# A nanobody interface on a ubiquinone biosynthesis methyltransferase

The surface this nanobody covers is a patch of loops bordered by strands and helices, where lysines and arginines mingle with leucines and aromatic rings. It belongs to the bifunctional 3-demethylubiquinone-9 3-methyltransferase/2-octaprenyl-6-hydroxy phenol methylase of Alphaproteobacteria. None of the binders was made or assayed, so structures and outcomes alike are predictions.

Target sequence: MRPVLHQSYGTCPVCGERTAFTSYTHWLRDDFLCEQCHSIPRERAFAWCLNTFVPDWRSKVLHECSPADRSISSVMRREAANYVGTQYWPDRKAGQFYDGYRCENLEQLTFEDETIDLHVHLDVLEHVNSPKACFEEMERTLRPGGKIIFTTPVAIDKAKTERRALYTESGVQHLFEPEYHGNPISDQGALVTFHYGADLSDLILAWAPSCAVTMVTPHRHDIGIRGDHREVFLVEKVGSPTPAVRKKTGWNSMKRALAKLSQRA

Starting nanobody: QVQLVESGGGLVQPGGSLRLSCAASGFDFEDDDMYWVRQAPGKGPEWLSHMWNGGDEIKYTDSVKGRFTISRDNAKNTLYLQMNSLKPDDTAVYYCVAVDPIEDFDLYWGQGTQVTVSS

This is the structural model for those sequences.
Amino acid sequence: MRPVLHQSYGTCPVCGERTAFTSYTHWLRDDFLCEQCHSIPRERAFAWCLNTFVPDWRSKVLHECSPADRSISSVMRREAANYVGTQYWPDRKAGQFYDGYRCENLEQLTFEDETIDLHVHLDVLEHVNSPKACFEEMERTLRPGGKIIFTTPVAIDKAKTERRALYTESGVQHLFEPEYHGNPISDQGALVTFHYGADLSDLILAWAPSCAVTMVTPHRHDIGIRGDHREVFLVEKVGSPTPAVRKKTGWNSMKRALAKLSQRA
Amino acid sequence: QVQLVESGGGLVQPGGSLRLSCAASGFDFEDDDMYWVRQAPGKGPEWLSHMWNGGDEIKYTDSVKGRFTISRDNAKNTLYLQMNSLKPDDTAVYYCVAVDPIEDFDLYWGQGTQVTVSS
């Protein structure tokens, strides 16, 4: 019998059961499990943030990108009245359903403008080719006041985000030694394309300028949130940038600038 | 508007040295990550070195480590690659590349400069 190395008791924010959270290793990130639903700390951190900051999420139009068949993904699929789970198949038609999932590329969504209340995903963005395109599409498809809640590995001690690999028409270019996240179920999407750094919130603001961004890092023994990789990002569409305050420069200056652009175009 | 212009290539004997320069304009040189990349005939691009804009993180691929040195002069908006102990396998077109994180980590390439290492 292996000794228990870490244990606490409380109510799991994913399954709602009173439970033990137990690890037989020091690797809490993946091994500190709810004994009822087997959720891991980042899933519990996500669930806590979802319940705390979007308490009416069950009534929302909720899109989950790349859902798991377990943990908080199963809860959201079961309990959200208007749930859409998506998966990406490059050889299938976007917007159509296959195996119970809508085929979508987060970099180019087929949802119409302002039809989604809540986009969620756990550990997807470190595998995309264009995080900018992902945020532009999530911003476009969110209703005003809508939110994005997600997790991704982020190195808060690195000042800048680093692109690791790039998908091109001629294949993958590796800017650094290839890194893969070991997941037998999702091995096609396991290549790490980005290491996100402390600038991620600033990048999101530049890519989705109508949004506000907050990073929350829960540390709660009573709901089993311990270890590395606990960051949850909360992004809210707060509306369009304030309409440009008309400067004293007047109509004539603006008309002249526009005329120059038209002549050159 | 972004322009990267490489210079300093040429023909050199094995064991020789060259210093490549990349003059940059049209972007905030100090804020962007810069790379040297080479492409030999019939091969894909090889990403040789990376300099993060703060200068605190510099990485090299194993094939050039210890022989090549990347540096930058922000006042002149110029990136350098000092290449020592050159080998025939270093024969390639050398490009500097800038990466713009705001524009989806877009890559801006120079036109390249030829380096030929031959007896």
């Amino acid at each position: 019998m292996r000794p228990v190395l870490h244990q606490s008791y409380g109510t799991c924010p994913v399954c709602g059961e009173r439970t033990a959270f137990t690890s037989y290793t020091h690797w809490l990130r993946d091994d500190f499990l709810c004994e009822q639903c087997h959720s891991i700390p980042r899933e519990r951190a996500f669930a806590w943030c979802l319940n705390t900051f979007v308490p009416d999420w069950r009534s929302k139009v909720l899109h989950e990108c790349s859902p798991a068949d377990r943990s908080i993904s199963s809860v959201m699929r079961r309990e959200a009245a208007n749930y859409v789970g998506t998966q990406y198949w490059p050889d299938r038609k976007a917007g159509q359903f296959y195996d119970g999932y809508r085929c979508e590329n987060l970099e180019q969504l087929t949802f119409e403008d302002e039809t989604i209340d809540l986009h969620v995903h756990l550990d997807v963005l470190e595998h995309v080719n264009s995080p900018k395109a992902c945020f532009e599409e999530m911003e476009r498809t969110l209703r005003p006041g809508g939110k994005i809640i997600f997790t991704t590995p982020v190195a808060i001690d690195k000042a800048k985000t680093e692109r690791r690999a790039l998908y091109t028409e001629s294949g993958v270019q590796h800017l650094f030694e290839p890194e893969y996240h070991g997941n037998p179920i999702s091995d096609q999407g396991a290549l790490v394309t980005f290491h996100y750094g402390a600038d991620l919130s600033d990048l999101i603001l530049a890519w989705a300028p109508s949004c506000a961004v907050t990073m929350v890092t829960p540390h709660r023994h009573d709901i089993g949130i311990r270890g590395d990789h606990r960051e949850v990002f909360l992004v809210e569409k707060v509306g369009s940038p304030t309409p440009a305050v008309r400067k004293k420069t007047g109509w004539n200056s603006m008309k002249r600038a526009l005329a120059k652009l038209s002549q050159r175009a | 508007q972004v322009q990267l212009v490489e210079s300093g290539g040429g023909l050199v004997q094995p064991g020789g040295s060259l210093r490549l320069s990349c003059a940059a304009s049209g972007f905030d040189f100090e804020d962007d990550d810069m790379y040297w990349v080479r492409q030999a005939p019939g091969k894909g691009p090889e990403w040789l070195s990376h300099m993060w804009n703060g200068g605190d993180e510099i990485k090299y691929t194993d094939s050039v480590k210890g022989r090549f040195t990347i540096s930058r002069d922000n006042a002149k908006n110029t990136l350098y690659l000092q290449m020592n102990s050159l080998k025939p396998d270093d024969t390639a077109v050398y490009y500097c590349v800038a990466v713009d994180p705001i524009e989806d980590f877009d890559l801006y390439w120079g036109q390249g400069t030829q380096v030929t290492v031959s007896s």

Numbering runs sequentially along each chain, without an antibody scheme. Target residues are labelled as such, and all others belong to the binder. Each mutant is built on and compared with the incumbent, the best design so far, and is discarded unless it outperforms it.

## 1. K59M+F105I

K59M+F105I is predicted to weaken binding greatly. In the starting design, K59 in CDR2 forms a salt bridge with target E162, while F105 in CDR3 nestles among target T161, R163, F194, L203 and W207. The mutant has no reliable pose, and losing either the charge or the broad ring could be responsible.

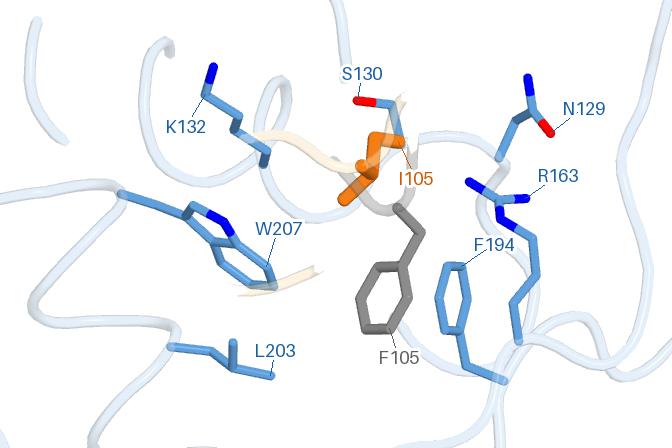
F105I overlaid on the incumbent's pose near target R163, F194 and W207, with the old side chain gray, the new one orange and target residues blue. Throughout, dashed lines are the polar contacts of just the one model drawn; some don't hold up in repeat predictions, and the text doesn't count them.

## 2. D31S+I102M+D104Y

D31S+I102M+D104Y underperforms badly in silico. The incumbent's CDR1 residue D31 makes a backbone hydrogen bond to target K160, I102 lies against target A206, and D104 hydrogen-bonds to target S130 and the backbone of target K132. Tyrosine may be too bulky for that polar niche, but the mutant cannot be placed with confidence.

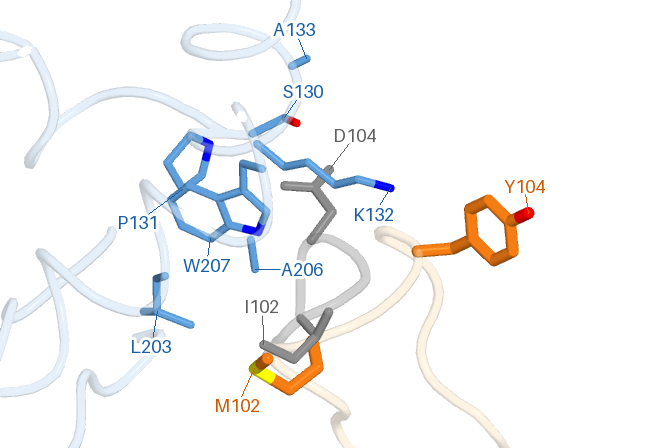
D104Y and I102M overlaid on the incumbent's pose, with target S130, K132 and A206.

## 3. D31A+D104Q

D31A+D104Q is predicted to be very harmful, leaving no dependable pose. Alanine can in principle keep the backbone bond at position 31, so suspicion falls on glutamine, which is longer than aspartate and lacks its charge.

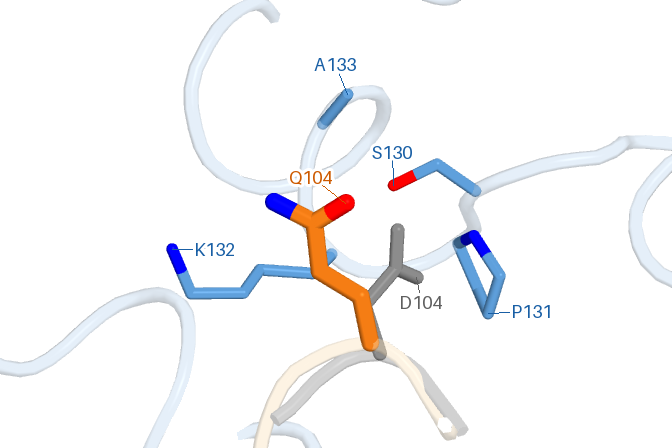
D104Q beside target S130, P131 and K132.

## 4. Y35F+N53F+I102D

Y35F+N53F+I102D is predicted to strengthen binding and becomes the incumbent. The pose shifts, and F35 in CDR1, lacking the tyrosine hydroxyl, now meets target F176 as well as L175. In CDR2, position 53 loses its faint touch on target K160, and in CDR3, position 102 gives up target A206 and W207.

Elsewhere, F105 gains a backbone hydrogen bond to target R163, while E103 loses its salt bridge with target K132. Better nonpolar packing at position 35 is a plausible benefit, although no substitution is isolated.

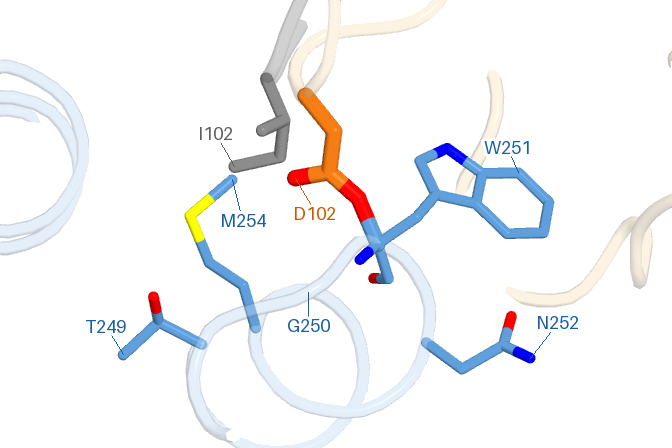
I102D near target T249, W251 and N252, with the previous binder overlaid on the new pose.

## 5. F35Y+D100G+D102E

F35Y+D100G+D102E is predicted to destabilize the complex severely, and no convincing pose emerges. Neither CDR3 aspartate has a steady target partner to lose. The restored hydroxyl may disturb packing against target L175 and F176, or glycine may loosen the loop.

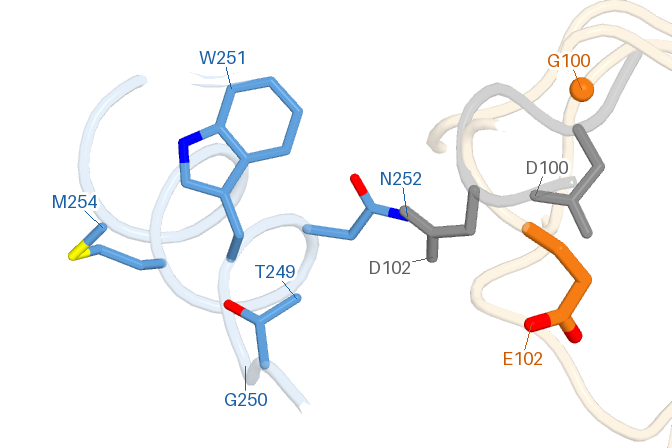
D102E and D100G with target T249, W251 and N252.

## 6. F29L+F35Y+D102V

In silico, F29L+F35Y+D102V underperforms by a wide margin, with no settled pose. Of these positions, only 35 has steady target contacts in the incumbent. Tyrosine again accompanies a loss, although the starting design accommodates it, so any penalty probably depends on context.

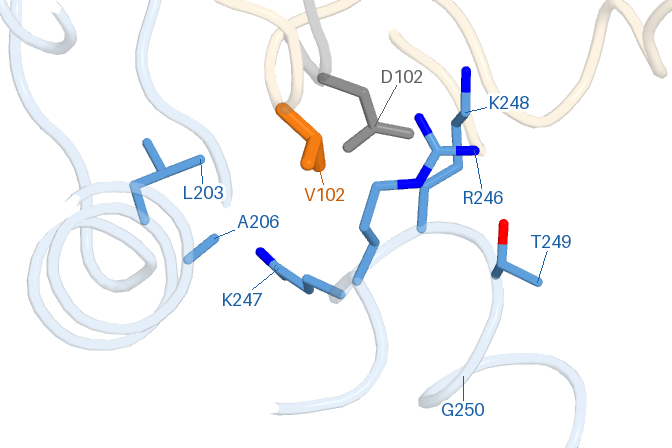
D102V near target L203, A206 and T249.

## 7. D31V+D102G+E103I

D31V+D102G+E103I is predicted to be highly harmful and yields no trustworthy pose. D31 only grazes target K160 in the incumbent, and D102 and E103 have no lasting partners, so contacts do not explain the result. Removing acidic side chains may reduce the general attraction to this lysine-rich surface.

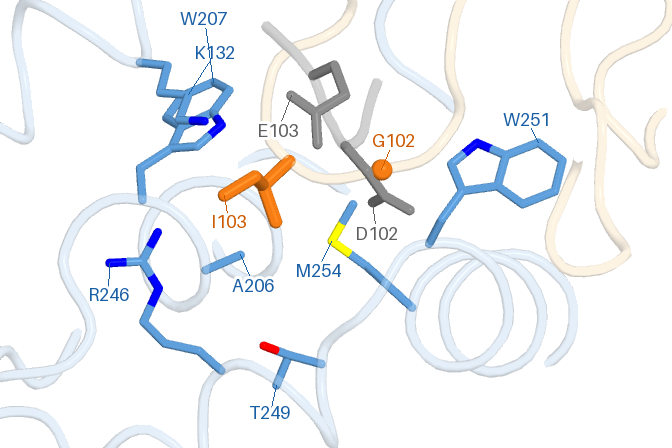
E103I and D102G overlaid on the incumbent's pose, with target K132, A206 and W207.

## 8. F27L+D104E

F27L+D104E is predicted to weaken binding sharply, leaving the pose unresolved. F27 in CDR1 has no steady target contact, whereas D104 still hydrogen-bonds to target S130 and K132. Glutamate preserves the charge but adds a methylene, which may carry the carboxylate past its partners.

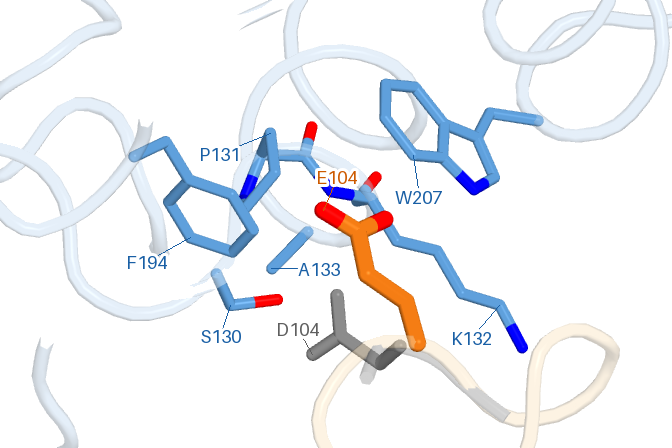
D104E overlaid on the incumbent's pose beside target S130 and K132.

## 9. H50Y+D104E

H50Y+D104E also underperforms heavily in silico, without a credible pose. H50 in CDR2 rests against target F176, where tyrosine would need more room. The recurrence of D104E suggests that length matters at position 104, though it never appears alone.

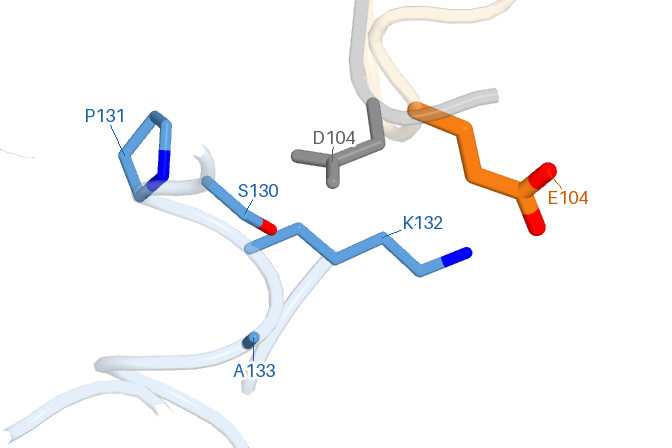
D104E overlaid on the incumbent's pose near target S130, P131 and K132.

## 10. D102M+L107G

D102M+L107G is predicted to destabilize the complex greatly, and its placement is uncertain. D102 has no steady partner, but L107 in CDR3 leans on target L166. Glycine removes that hydrophobic side chain and makes the backbone more flexible, both plausible costs.

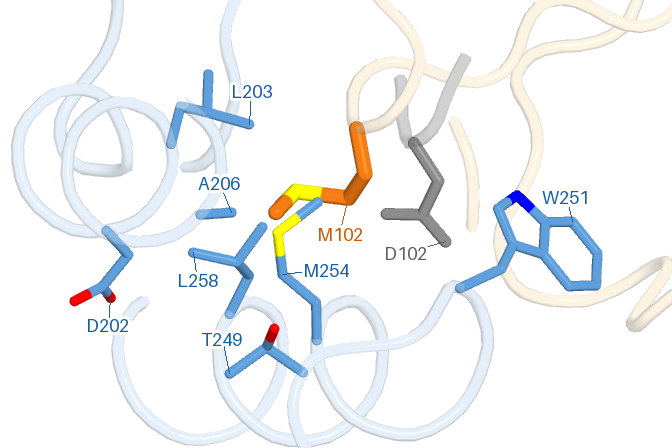
D102M overlaid on the incumbent's pose near target L203, A206 and W251.

## 11. D28E+F105V

For D28E+F105V, the predicted effect is very harmful, with no reliable pose. D28 in CDR1 hydrogen-bonds to target N252, an arrangement a longer side chain could upset. Valine is probably too small to replace F105 among target T161, R163, F194 and L203.

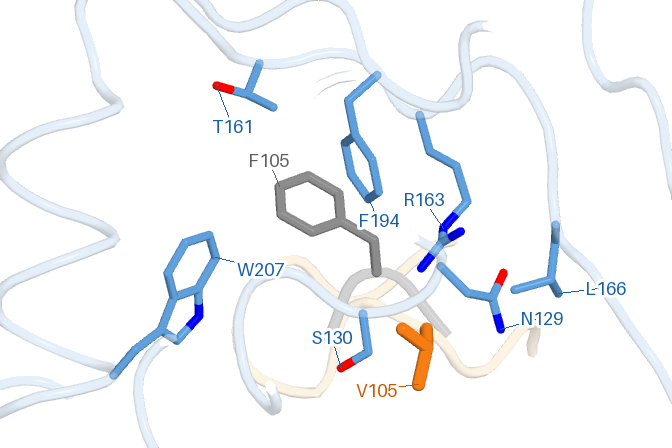
F105V overlaid on the incumbent's pose among target T161, R163 and F194.

## 12. D100E+F105H

D100E+F105H is predicted to weaken binding drastically, again without a firm pose. D100 has no steady target contact. Histidine keeps a ring at position 105, but a smaller, more polar one. With the isoleucine and valine mutants, this suggests that the pocket needs both bulk and hydrophobicity.

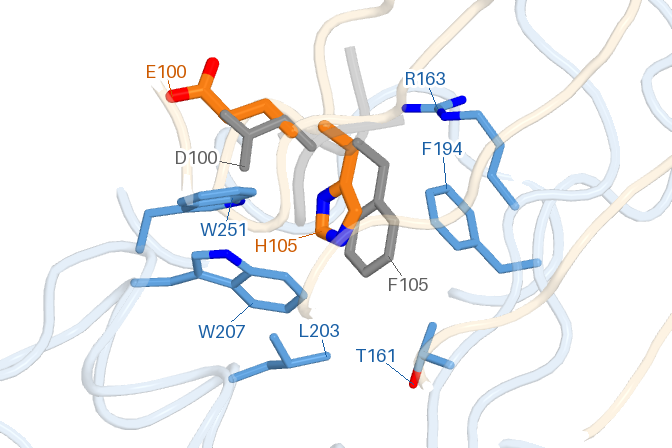
F105H and D100E overlaid on the incumbent's pose, with target R163, F194 and L203.

## 13. D32P+P101T

D32P+P101T outperforms the incumbent in silico and replaces it. Position 32 in CDR1 has no steady target contact before or after. In CDR3, T101 brushes target K160, T161, D199 and L203, where proline had no regular partner.

As the pose shifts, D102 forms a salt bridge with target K160, and E103 regains its bridge with target K132 and adds a backbone hydrogen bond to target W207. D104 loses its hydrogen bonds to target S130 and K132. Proline restricts the backbone, so adding one and removing another may reshape the loops to bring these charges together.

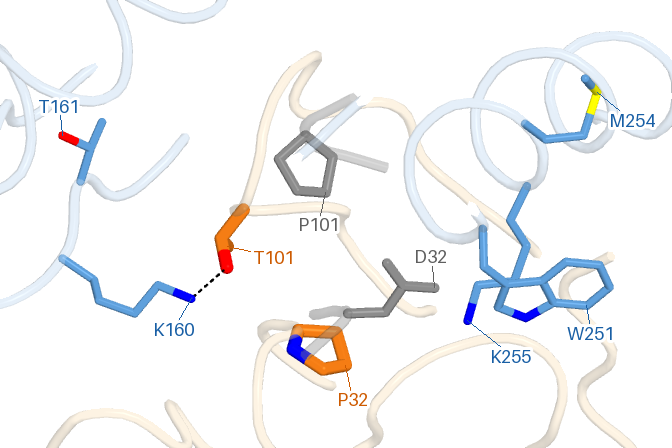
P101T and D32P with target K160, T161 and W251.

## 14. E30D+K59S

E30D+K59S is predicted to be helpful and is carried forward. The pose shifts, and D30 in CDR1 forms a salt bridge with target R256, where glutamate had no steady partner. K59, no longer paired with target E162, sits against target F176 and near the like charge of target R164. Serine gives up most of that packing but removes the repulsion. Either electrostatic change could explain the gain.

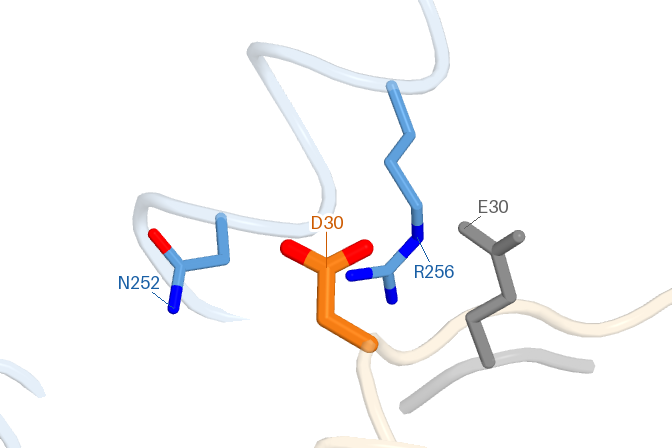
E30D near target N252 and R256, with the previous binder overlaid on the new pose.

## 15. G54D+V99L+L107V

G54D+V99L+L107V is predicted to destabilize the complex severely and has no dependable pose. G54 in CDR2 lacks steady contacts, V99 in CDR3 just reaches target L175, and L107 rests on target L166. The shorter valine may fall short of target L166, or aspartate may strain the CDR2 backbone.

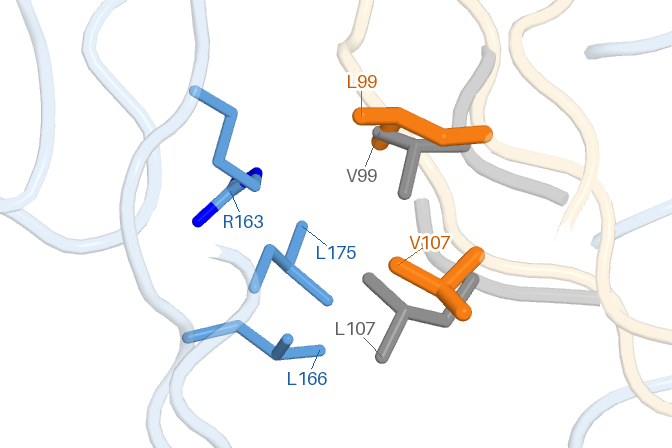
L107V and V99L with target R163, L166 and L175.

## 16. F29L+L107V

F29L+L107V underperforms markedly in silico, with no clear pose. F29 has no steady target contact, though its ring may support CDR1 from within. Shortening L107 again accompanies a large loss, consistent with a need to reach target L166.

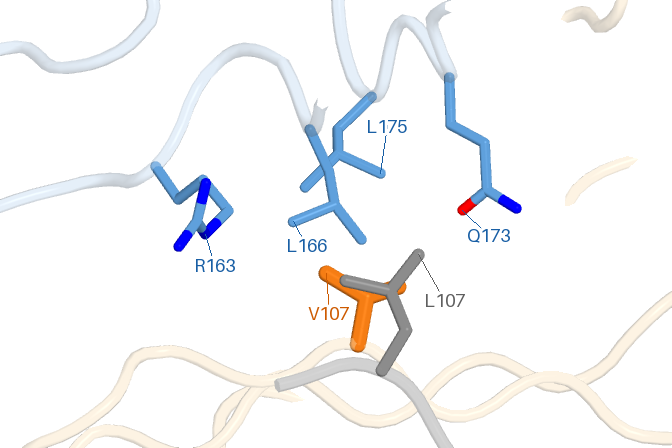
L107V beside target L166, Q173 and L175.

## 17. F29L+V99L

F29L+V99L is predicted to weaken binding, though less severely, and adopts a shifted pose. L29 remains without a steady partner, while L99 trades a light touch on target L175 for packing against target R163. F53 replaces W52 against target K160, and E57 loses both its salt bridge with target K158 and its unfavorable proximity to target E162. The larger leucine may displace the binder. This milder loss points to L107V as an important cost in the preceding two mutants.

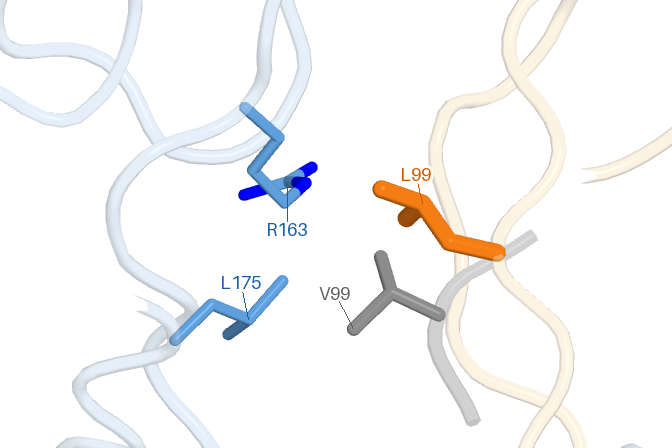
V99L beside target R163 and L175.

## What the target wants from a binder

The best design is mutant 14, which carries E30D+D32P+Y35F+N53F+K59S+P101T+I102D. It far outperforms the starting nanobody in silico, although its predicted interface is only moderately confident.

Final sequence: QVQLVESGGGLVQPGGSLRLSCAASGFDFDDPDMFWVRQAPGKGPEWLSHMWFGGDEISYTDSVKGRFTISRDNAKNTLYLQMNSLKPDDTAVYYCVAVDTDEDFDLYWGQGTQVTVSS

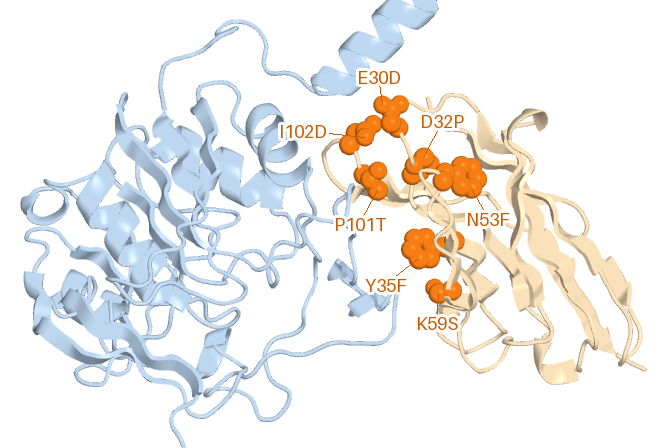
The final complex, with the target pale blue, the binder pale orange and side chains that differ from the start as orange spheres.

The predictions favor a hydrophobic core: phenylalanine at 105 among target T161, R163, F194 and L203, and leucine at 107 against target L166. Aromatic F35, H50 and framework W47 cover target L175 and F176, while W52 lies along target K160.

Around this core they favor acidic side chains that meet basic partners, with D30, E57, D102 and E103 paired to target R256, K158, K160 and K132, respectively. A small, neutral residue at 59 avoids repelling target R164, and threonine at 101 accompanies a backbone hydrogen bond to target K160.

Because substitutions always come in groups, these preferences remain inferences. The predictions argue against smaller or more polar residues at 105, shorter ones at 107, and restoring tyrosine at 35. They also disfavor larger replacements for D104, at least in poses where it engages target S130 and K132.